Editing a nanobody against a Microbacterium SseB domain protein

The target is an SseB protein N-terminal domain-containing protein from an unclassified Microbacterium.

Target sequence: MRSRASGTGVIIPPFLYLPVREGAGTGRYAEMRRIPDGRQALIAFTALDRLADGCGLEQPWIVVQTDALGYLKTEQPFDLVLFDPTFADHLTHEGRLL

Starting nanobody, numbered sequentially along the chain: QVQLVETGGGLVQAGGSLRLSCAASGNTSGIQAAGWYRQAPGKQRELVAAIFNSGRAYYADSVQGRFTISRDNAKNAVYLQMNSLTPEDTAVYFCNAVSGRGGGITFQYRYWGQGTQVTVSS

This is the structural model for those sequences.
């Protein structure tokens, strides 16, 4: 997985595309990944076609205003945001993240 | 709400061409991507082509080089130019639009047309 971490001097767009998965019940949950140093990362994309490149064309997603990430964090805690990551082929299946 | 209406389907001989059109009406301001899917009898629906608001297009391997997706934003329309058709392209073709832009947290929505039959005779 390759990406840029939040707060590294990049300009953050006003909206982010977040891949999601279905959880218990009818809830949808933002995709998270643990990075090697143990921190939890939110997976985010700056454009929908970048999400399609990274995750696949069948990946469900939501749009979040960037200033609303604080509300998301209260529901699904994370330590940092990875922008526009890529994933190896074995980490996806039928056009979506595993 | 968005309504999608497909036109342009029909019968065509193998090697021929056909152009599908999809007109969108209603509140189209939130559309982020559009595309075409198809479903042949006894098979699962499959993606044929997609186009994003950036203008970037994606194609299934089976149609790459033969089909071209395009968009006319002024008419709220999406097109699929289908060349070099074969009987294996026979299917119902569905237009699809994906929306999901708004304030706060906004979930994606997929809108589907009714479908238009394409039949390619040998």
């Amino acid at each position: 997985m390759r990406s840029r971490a939040s707060g590294t001097g990049v300009i953050i767009p006003p909206f982010l595309y977040l891949p999601v998965r279905e959880g218990a019940g009818t809830g949808r949950y933002a995709e998270m990944r643990r990075i090697p140093d143990g921190r939890q990362a939110l997976i985010a994309f700056t454009a929908l076609d970048r999400l399609a490149d990274g995750c696949g064309l069948e990946q469900p997603w939501i749009v979040v205003q960037t200033d609303a990430l604080g509300y998301l964090k209260t529901e699904q805690p994370f330590d940092l945001v990875l922008f526009d990551p890529t994933f190896a082929d074995h980490l996806t299946h039928e056009g979506r993240l595993l | 709400q968005v309504q999608l209406v497909e036109t342009g389907g029909g019968l065509v001989q193998a090697g021929g061409s056909l152009r599908l059109s999809c007109a969108a009406s209603g509140n189209t301001s939130g559309i982020q991507a559009a595309g075409w899917y198809r479903q042949a009898p006894g098979k699962q629906r499959e993606l044929v082509a997609a186009i994003f608001n950036s203008g970037r297009a994606y194609y299934a391997d089976s149609v790459q080089g033969r089909f071209t997706i395009s968009r006319d934003n002024a008419k709220n329309a999406v097109y699929l130019q289908m060349n070099s058709l074969t009987p294996e392209d026979t299917a119902v073709y569905f237009c699809n639009a994906v929306s999901g832009r708004g304030g706060g947290i906004t979930f994606q929505y997929r809108y589907w047309g009714q479908g238009t039959q394409v039949t390619v005779s040998s």

Every structure and outcome here is a computer prediction, and none is a laboratory measurement.

1. Y58F, in the nanobody's CDR2, leaves predicted binding about the same. The tyrosine hydrogen-bonds to target D53 and the backbone of D49, and packs against L57. Phenylalanine gives up those bonds but lies against D53 and L57, suggesting that ring packing can make up for the hydroxyl. The starting sequence remains the working design.

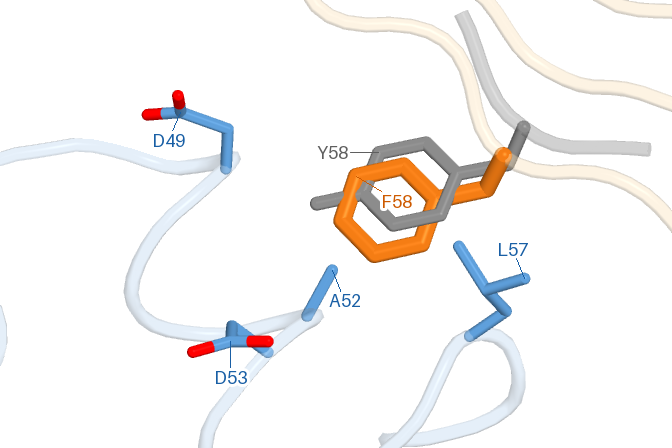
Y58F near target D49, A52, D53 and L57, with the old side chain gray, the new one orange and target residues blue. Here and below, any dashes link polar atoms that lie close in one sampled model; the description keeps to bonds found in a majority of the models.

2. S99V, in CDR3, ranks far lower and is dropped. The serine only grazes target W61, yet with valine the model finds no reliable way to place the nanobody. So faint a contact does not explain the loss; a branched side chain may disturb the loop's shape.

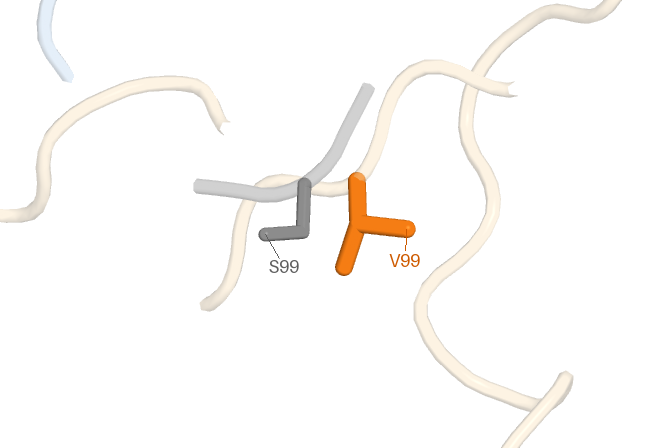
S99V, with no target residue near enough to draw.

3. G104R, also in CDR3, is predicted to strengthen binding and enters the working design. The glycine hydrogen-bonds to target Q65 through its backbone. Arginine keeps the backbone-to-backbone bond and adds packing against Q65 and the helix residue A68. Its long side chain probably covers surface that glycine leaves bare.

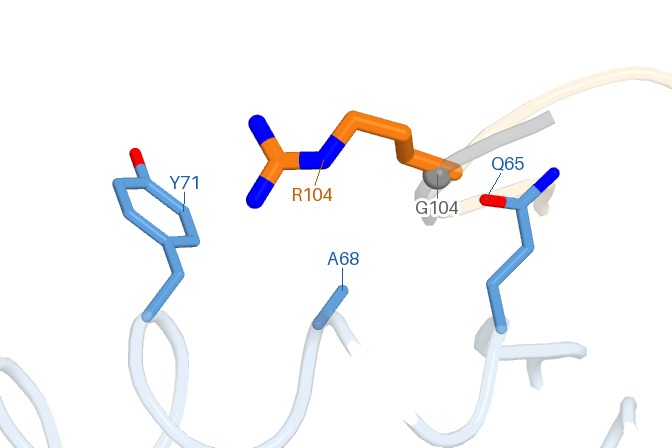
G104R with target Q65, A68 and Y71.

4. With G103V next door, computed binding goes down, so glycine stays. Glycine brushes target F15 and Q65, while valine brushes only Q65. Binder R56 gains a salt bridge to target D49, but binder R104 slips off target A68. The loop may need glycine's flexibility to position its neighbor.

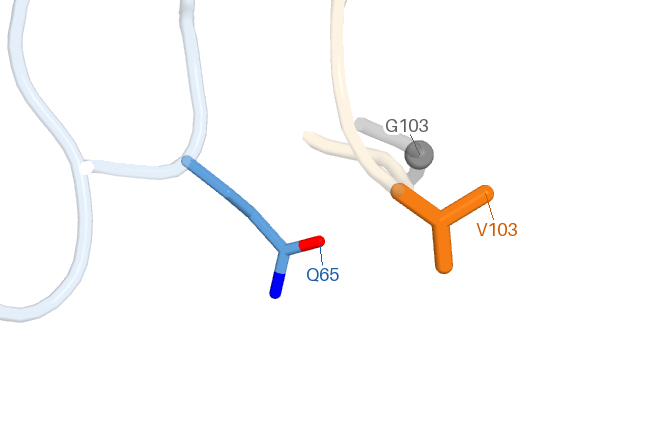
G103V beside target Q65.

5. R104Y ranks level with the working design and is not adopted. Tyrosine preserves the backbone bond to target Q65 and packs against Q65, D67 and A68, although binder R101 loses its contact with target F15. A positive charge thus seems dispensable here if the side chain can reach the helix.

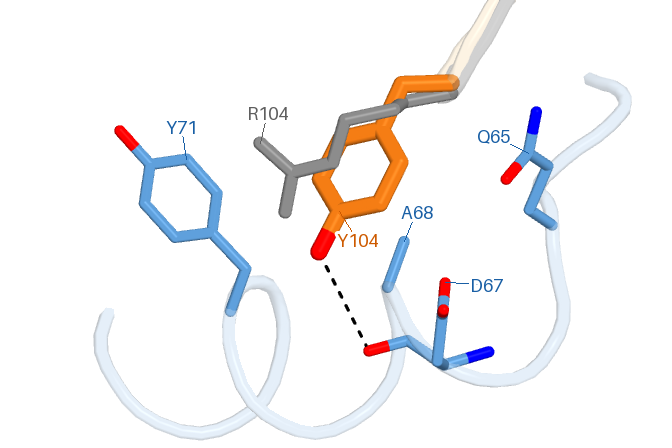
R104Y with target Q65, D67, A68 and Y71.

6. F107V, further along CDR3, is expected to hurt and is set aside. Both side chains pack against R28 and I62 on the target's strands, so the contact partners alone do not account for the drop. The smaller valine probably covers them less fully than a flat ring does.

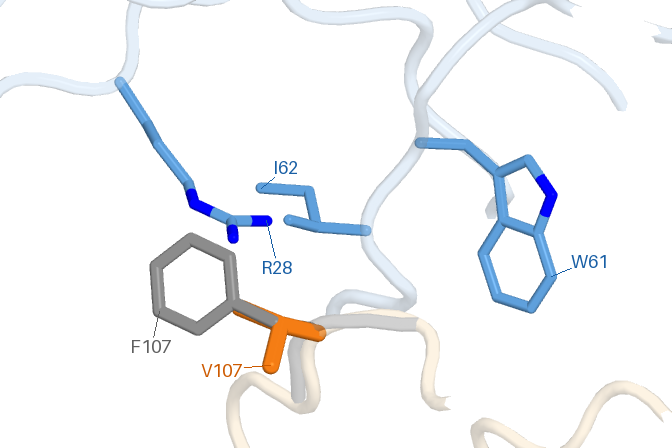
F107V with target R28, W61 and I62.

7. Together, R104I and T106H in CDR3 are predicted to weaken binding, and neither is kept. The backbone bonds from these positions to target Q65 and V63 survive. However, isoleucine lacks arginine's packing on Q65 and A68, and histidine adds no contact. The lost packing is a plausible cause, though the pair cannot be separated.

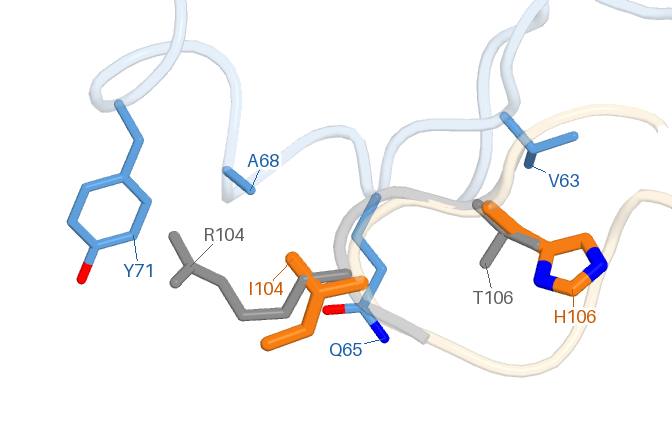
R104I and T106H with target V63, Q65, A68 and Y71.

8. F107W makes no appreciable difference to computed binding, and phenylalanine stays. Tryptophan rests on the same target residues, R28 and I62. Considered alongside valine, this suggests that the site favors a broad aromatic face but gains nothing from a larger one.

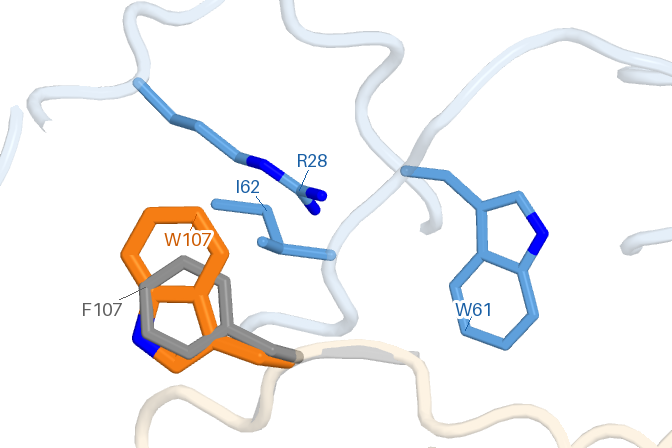
F107W with target R28, W61 and I62.

9. T106S ranks about the same, leaving the working design unchanged. Either residue forms a backbone-to-backbone hydrogen bond with target V63, as neighboring strands do in a sheet. Threonine's extra methyl group appears to contribute little.

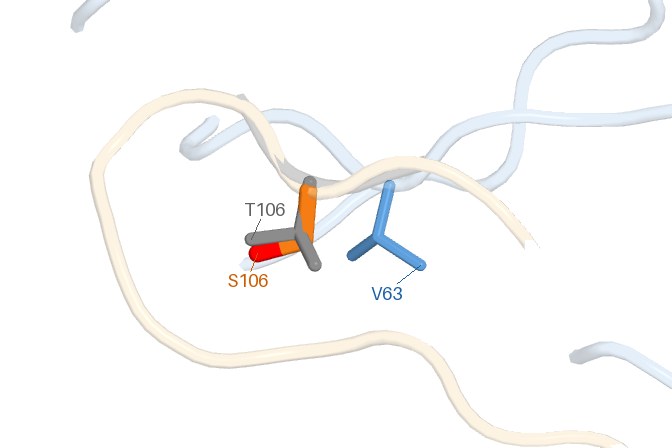
T106S beside target V63.

10. The CDR3 pair G100S and F107L is expected to hurt and is discarded. Serine packs on target W61, which glycine only skims, but leucine loses R28 and scarcely reaches I62. Binder R101 also leaves target F15, and binder Q108 loses its backbone pairing with target W61. Removing the ring could be responsible, but so could restricting the glycine.

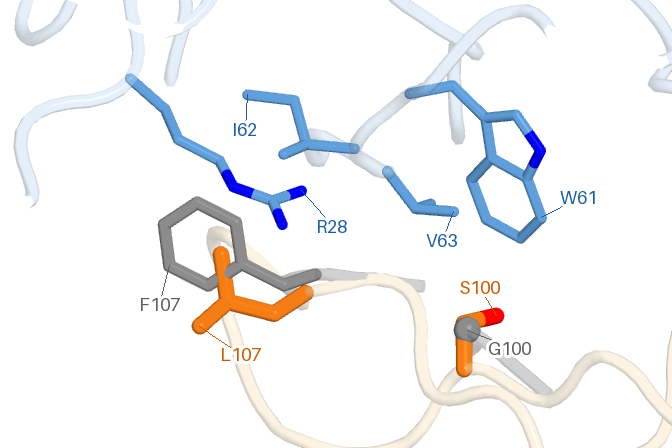
F107L and G100S with target R28, W61, I62 and V63.

11. Computed binding falls sharply with F52L in CDR2 plus S99L and Q108K in CDR3, and no credible complex emerges. In the working design, which stands, F52 packs against target L48, D49, A52 and L57, while Q108 packs on target P60 and W61 and hydrogen-bonds to the W61 backbone. Any of the edits could be at fault, including the one at 99, where valine alone is already damaging.

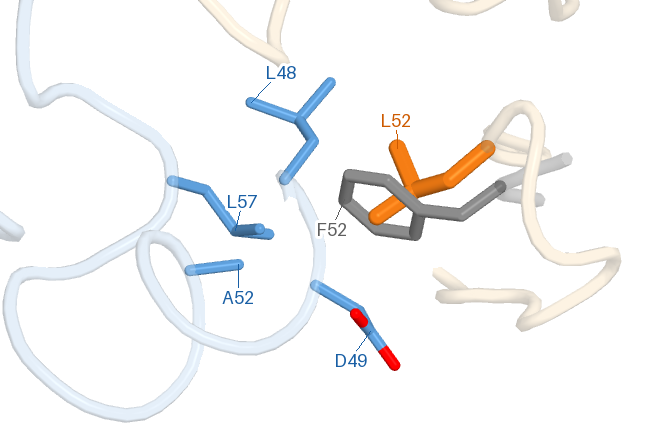
F52L with target L48, D49, A52 and L57.

12. G103S with T106W ranks lower and is not carried forward. Tryptophan keeps the backbone bond to target V63 and adds packing on F15 and V63, while serine loses glycine's faint contact with Q65. Meanwhile, binder R101 comes off target F15, and binder R104 off target A68. New packing at one position may be paid for elsewhere in the loop.

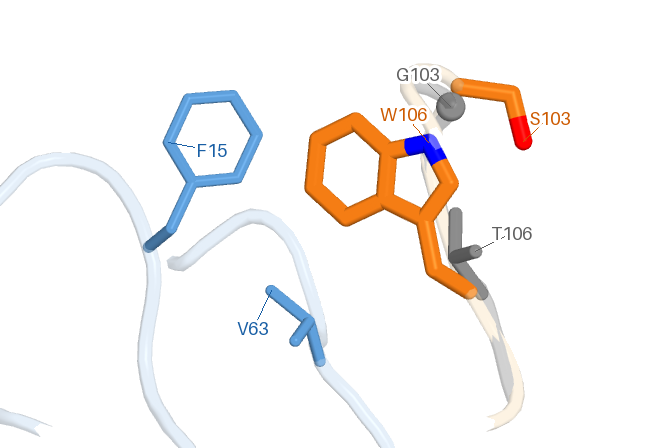
T106W and G103S with target F15 and V63.

13. F52R alone is predicted to weaken binding greatly and is rejected. The model can no longer settle on a binding arrangement. Phenylalanine sits against target L48, D49, A52 and L57, a mostly nonpolar patch. Burying a charge there is probably costly, even with the acidic D49 close by.

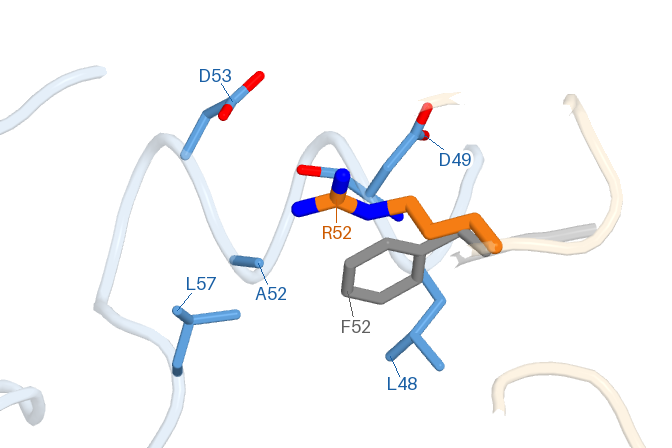
F52R laid onto the earlier design's pose, with target L48, D49, A52, D53 and L57.

14. Combining G103T and F107L ranks far lower, so both are dropped. Threonine, like glycine, only brushes target F15 and Q65, and leucine retains just a light touch on R28 and I62. Losing the ring and stiffening the loop may both contribute, consistent with the single valine edits at these positions.

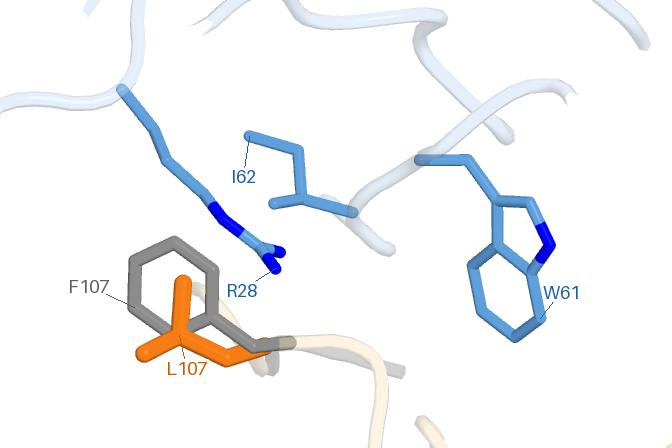
F107L with target R28, W61 and I62.

15. R56T in CDR2, with G102L and Q108S in CDR3, is predicted to strengthen binding greatly, and all three join the working design. Threonine trades arginine's salt bridge with target D53 for a hydrogen bond and packing with D49. Leucine reaches target F15 and V63 from a position that had no stable contact, while binder R101 leaves F15. Serine gives up target P60 but keeps the bonds and packing with W61. Elsewhere, binder Q32 packs on target Y17, binder Y37 packs on target E58, and binder R110 bonds to the backbone of target L57. The new hydrophobic contact and a closer overall fit are plausible explanations, but no edit can be credited alone.

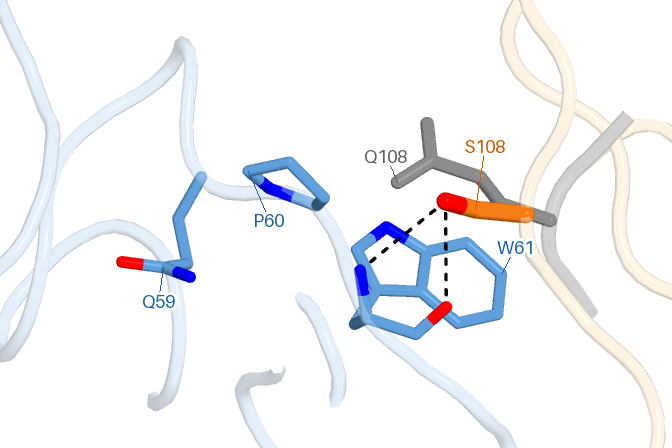
Q108S with target Q59, P60 and W61.

16. Computed binding goes up with A33I in CDR1 and A57T in CDR2, and both are kept. Isoleucine packs against target L48, which alanine hardly reaches, while binder position 57 has no lasting contact before or after. Binder Q32 also gains packing on target L48, and binder A50 on target L57, though binder Y58 loses its packing on target D53. Fuller burial of the leucines may explain the gain, but an indirect effect of threonine remains possible.

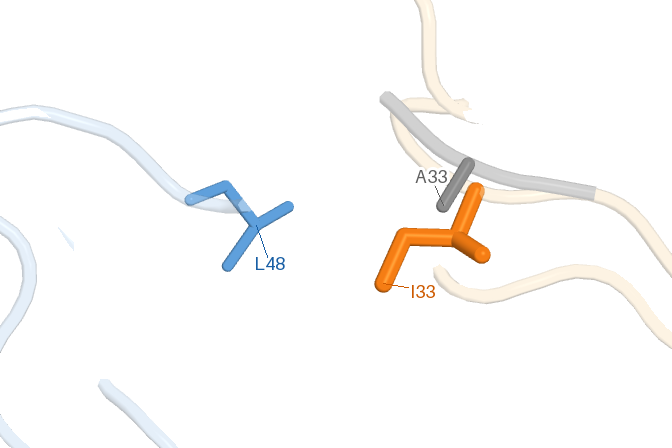
A33I beside target L48.

17. T56R, R104G and S108P together are expected to hurt badly, yield no dependable complex and are discarded. Reverting 56 removes threonine's hold on target D49. Reverting 104 removes a side chain that by now forms a salt bridge with target D67 and packs on A68 and Y71. Proline at 108 has no backbone NH, which could break the pairing with target W61. Their individual shares are unknown.

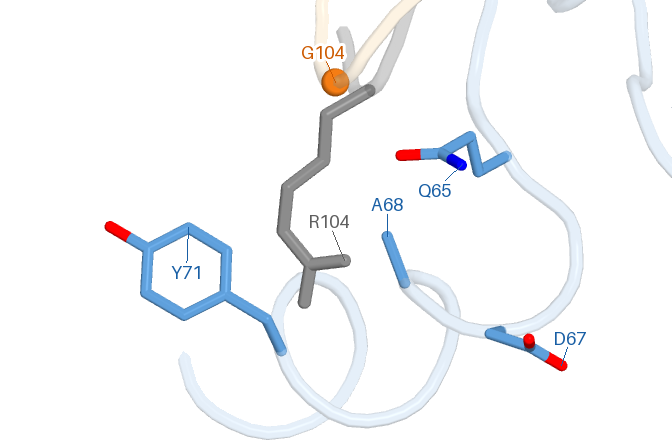
R104G with target Q65, D67, A68 and Y71.

18. The combination of I33E, Y58N and CDR3's R110L ranks far lower, leaving the working design in place. The model offers no trustworthy placement. Glutamate would put a charge where isoleucine meets target L48, asparagine removes the ring lying on target L57, and leucine's side chain cannot hydrogen-bond to the L57 backbone. Each is a plausible liability, and none is isolated.

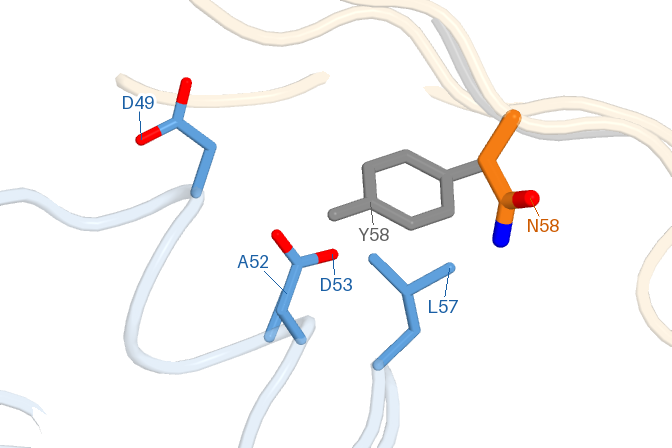
Y58N laid onto the earlier design's pose, with target D49, A52, D53 and L57.

19. Q32Y, in CDR1, sends computed binding far down and is not kept. Glutamine hydrogen-bonds to target Y17 while nestling among Y17, L48 and W61. With tyrosine, no convincing complex forms, perhaps because the rigid ring is too bulky for that space.

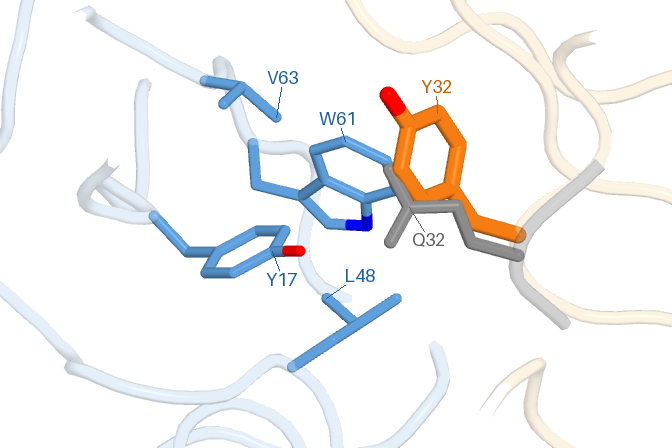
Q32Y with target Y17, L48, W61 and V63.

The best design is the one from step 16, carrying A33I, R56T, A57T, G102L, G104R and Q108S. It ranks far higher than the start, and its interface is predicted with confidence.

Final sequence: QVQLVETGGGLVQAGGSLRLSCAASGNTSGIQIAGWYRQAPGKQRELVAAIFNSGTTYYADSVQGRFTISRDNAKNAVYLQMNSLTPEDTAVYFCNAVSGRLGRITFSYRYWGQGTQVTVSS

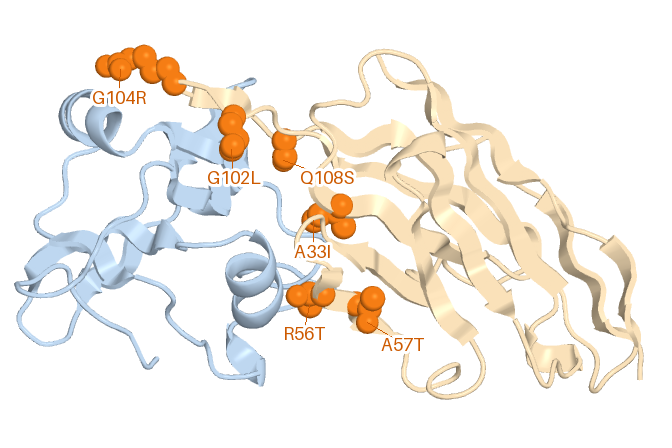
The whole final complex, with the target pale blue, the binder pale orange and side chains that differ from the start as orange spheres.

Against this target, the predictions favor a CDR3 that runs along the strand from W61 to Q65, with backbone hydrogen bonds from binder positions 103, 104, 106 and 108. Small polar residues suit 106 and 108. Side chains add to this pairing: a long or aromatic one at 104 reaches the helix around target A68, and an aromatic one at 107 covers target R28 and I62. Binder V98 and I105 pack on target W61 and V64, and L102, introduced with other edits, meets target F15.

Around target L48 and L57, the favored design supplies nonpolar packing from binder I33, L47, A50, F52 and a ring at 58. Polar groups border this patch: binder Q32 bonds to target Y17, S54 and T56 to target D49, Y37 to target E58, and R110 to the target's L57 backbone.

The predictions argue against arginine at binder position 52, tyrosine at 32, valine at 99 and loss of the ring at 107. They also favor keeping G103, since every variant that replaces it ranks lower. Proline at 108 and a charge at 33 are suspect on chemical grounds, though each appears only in combination.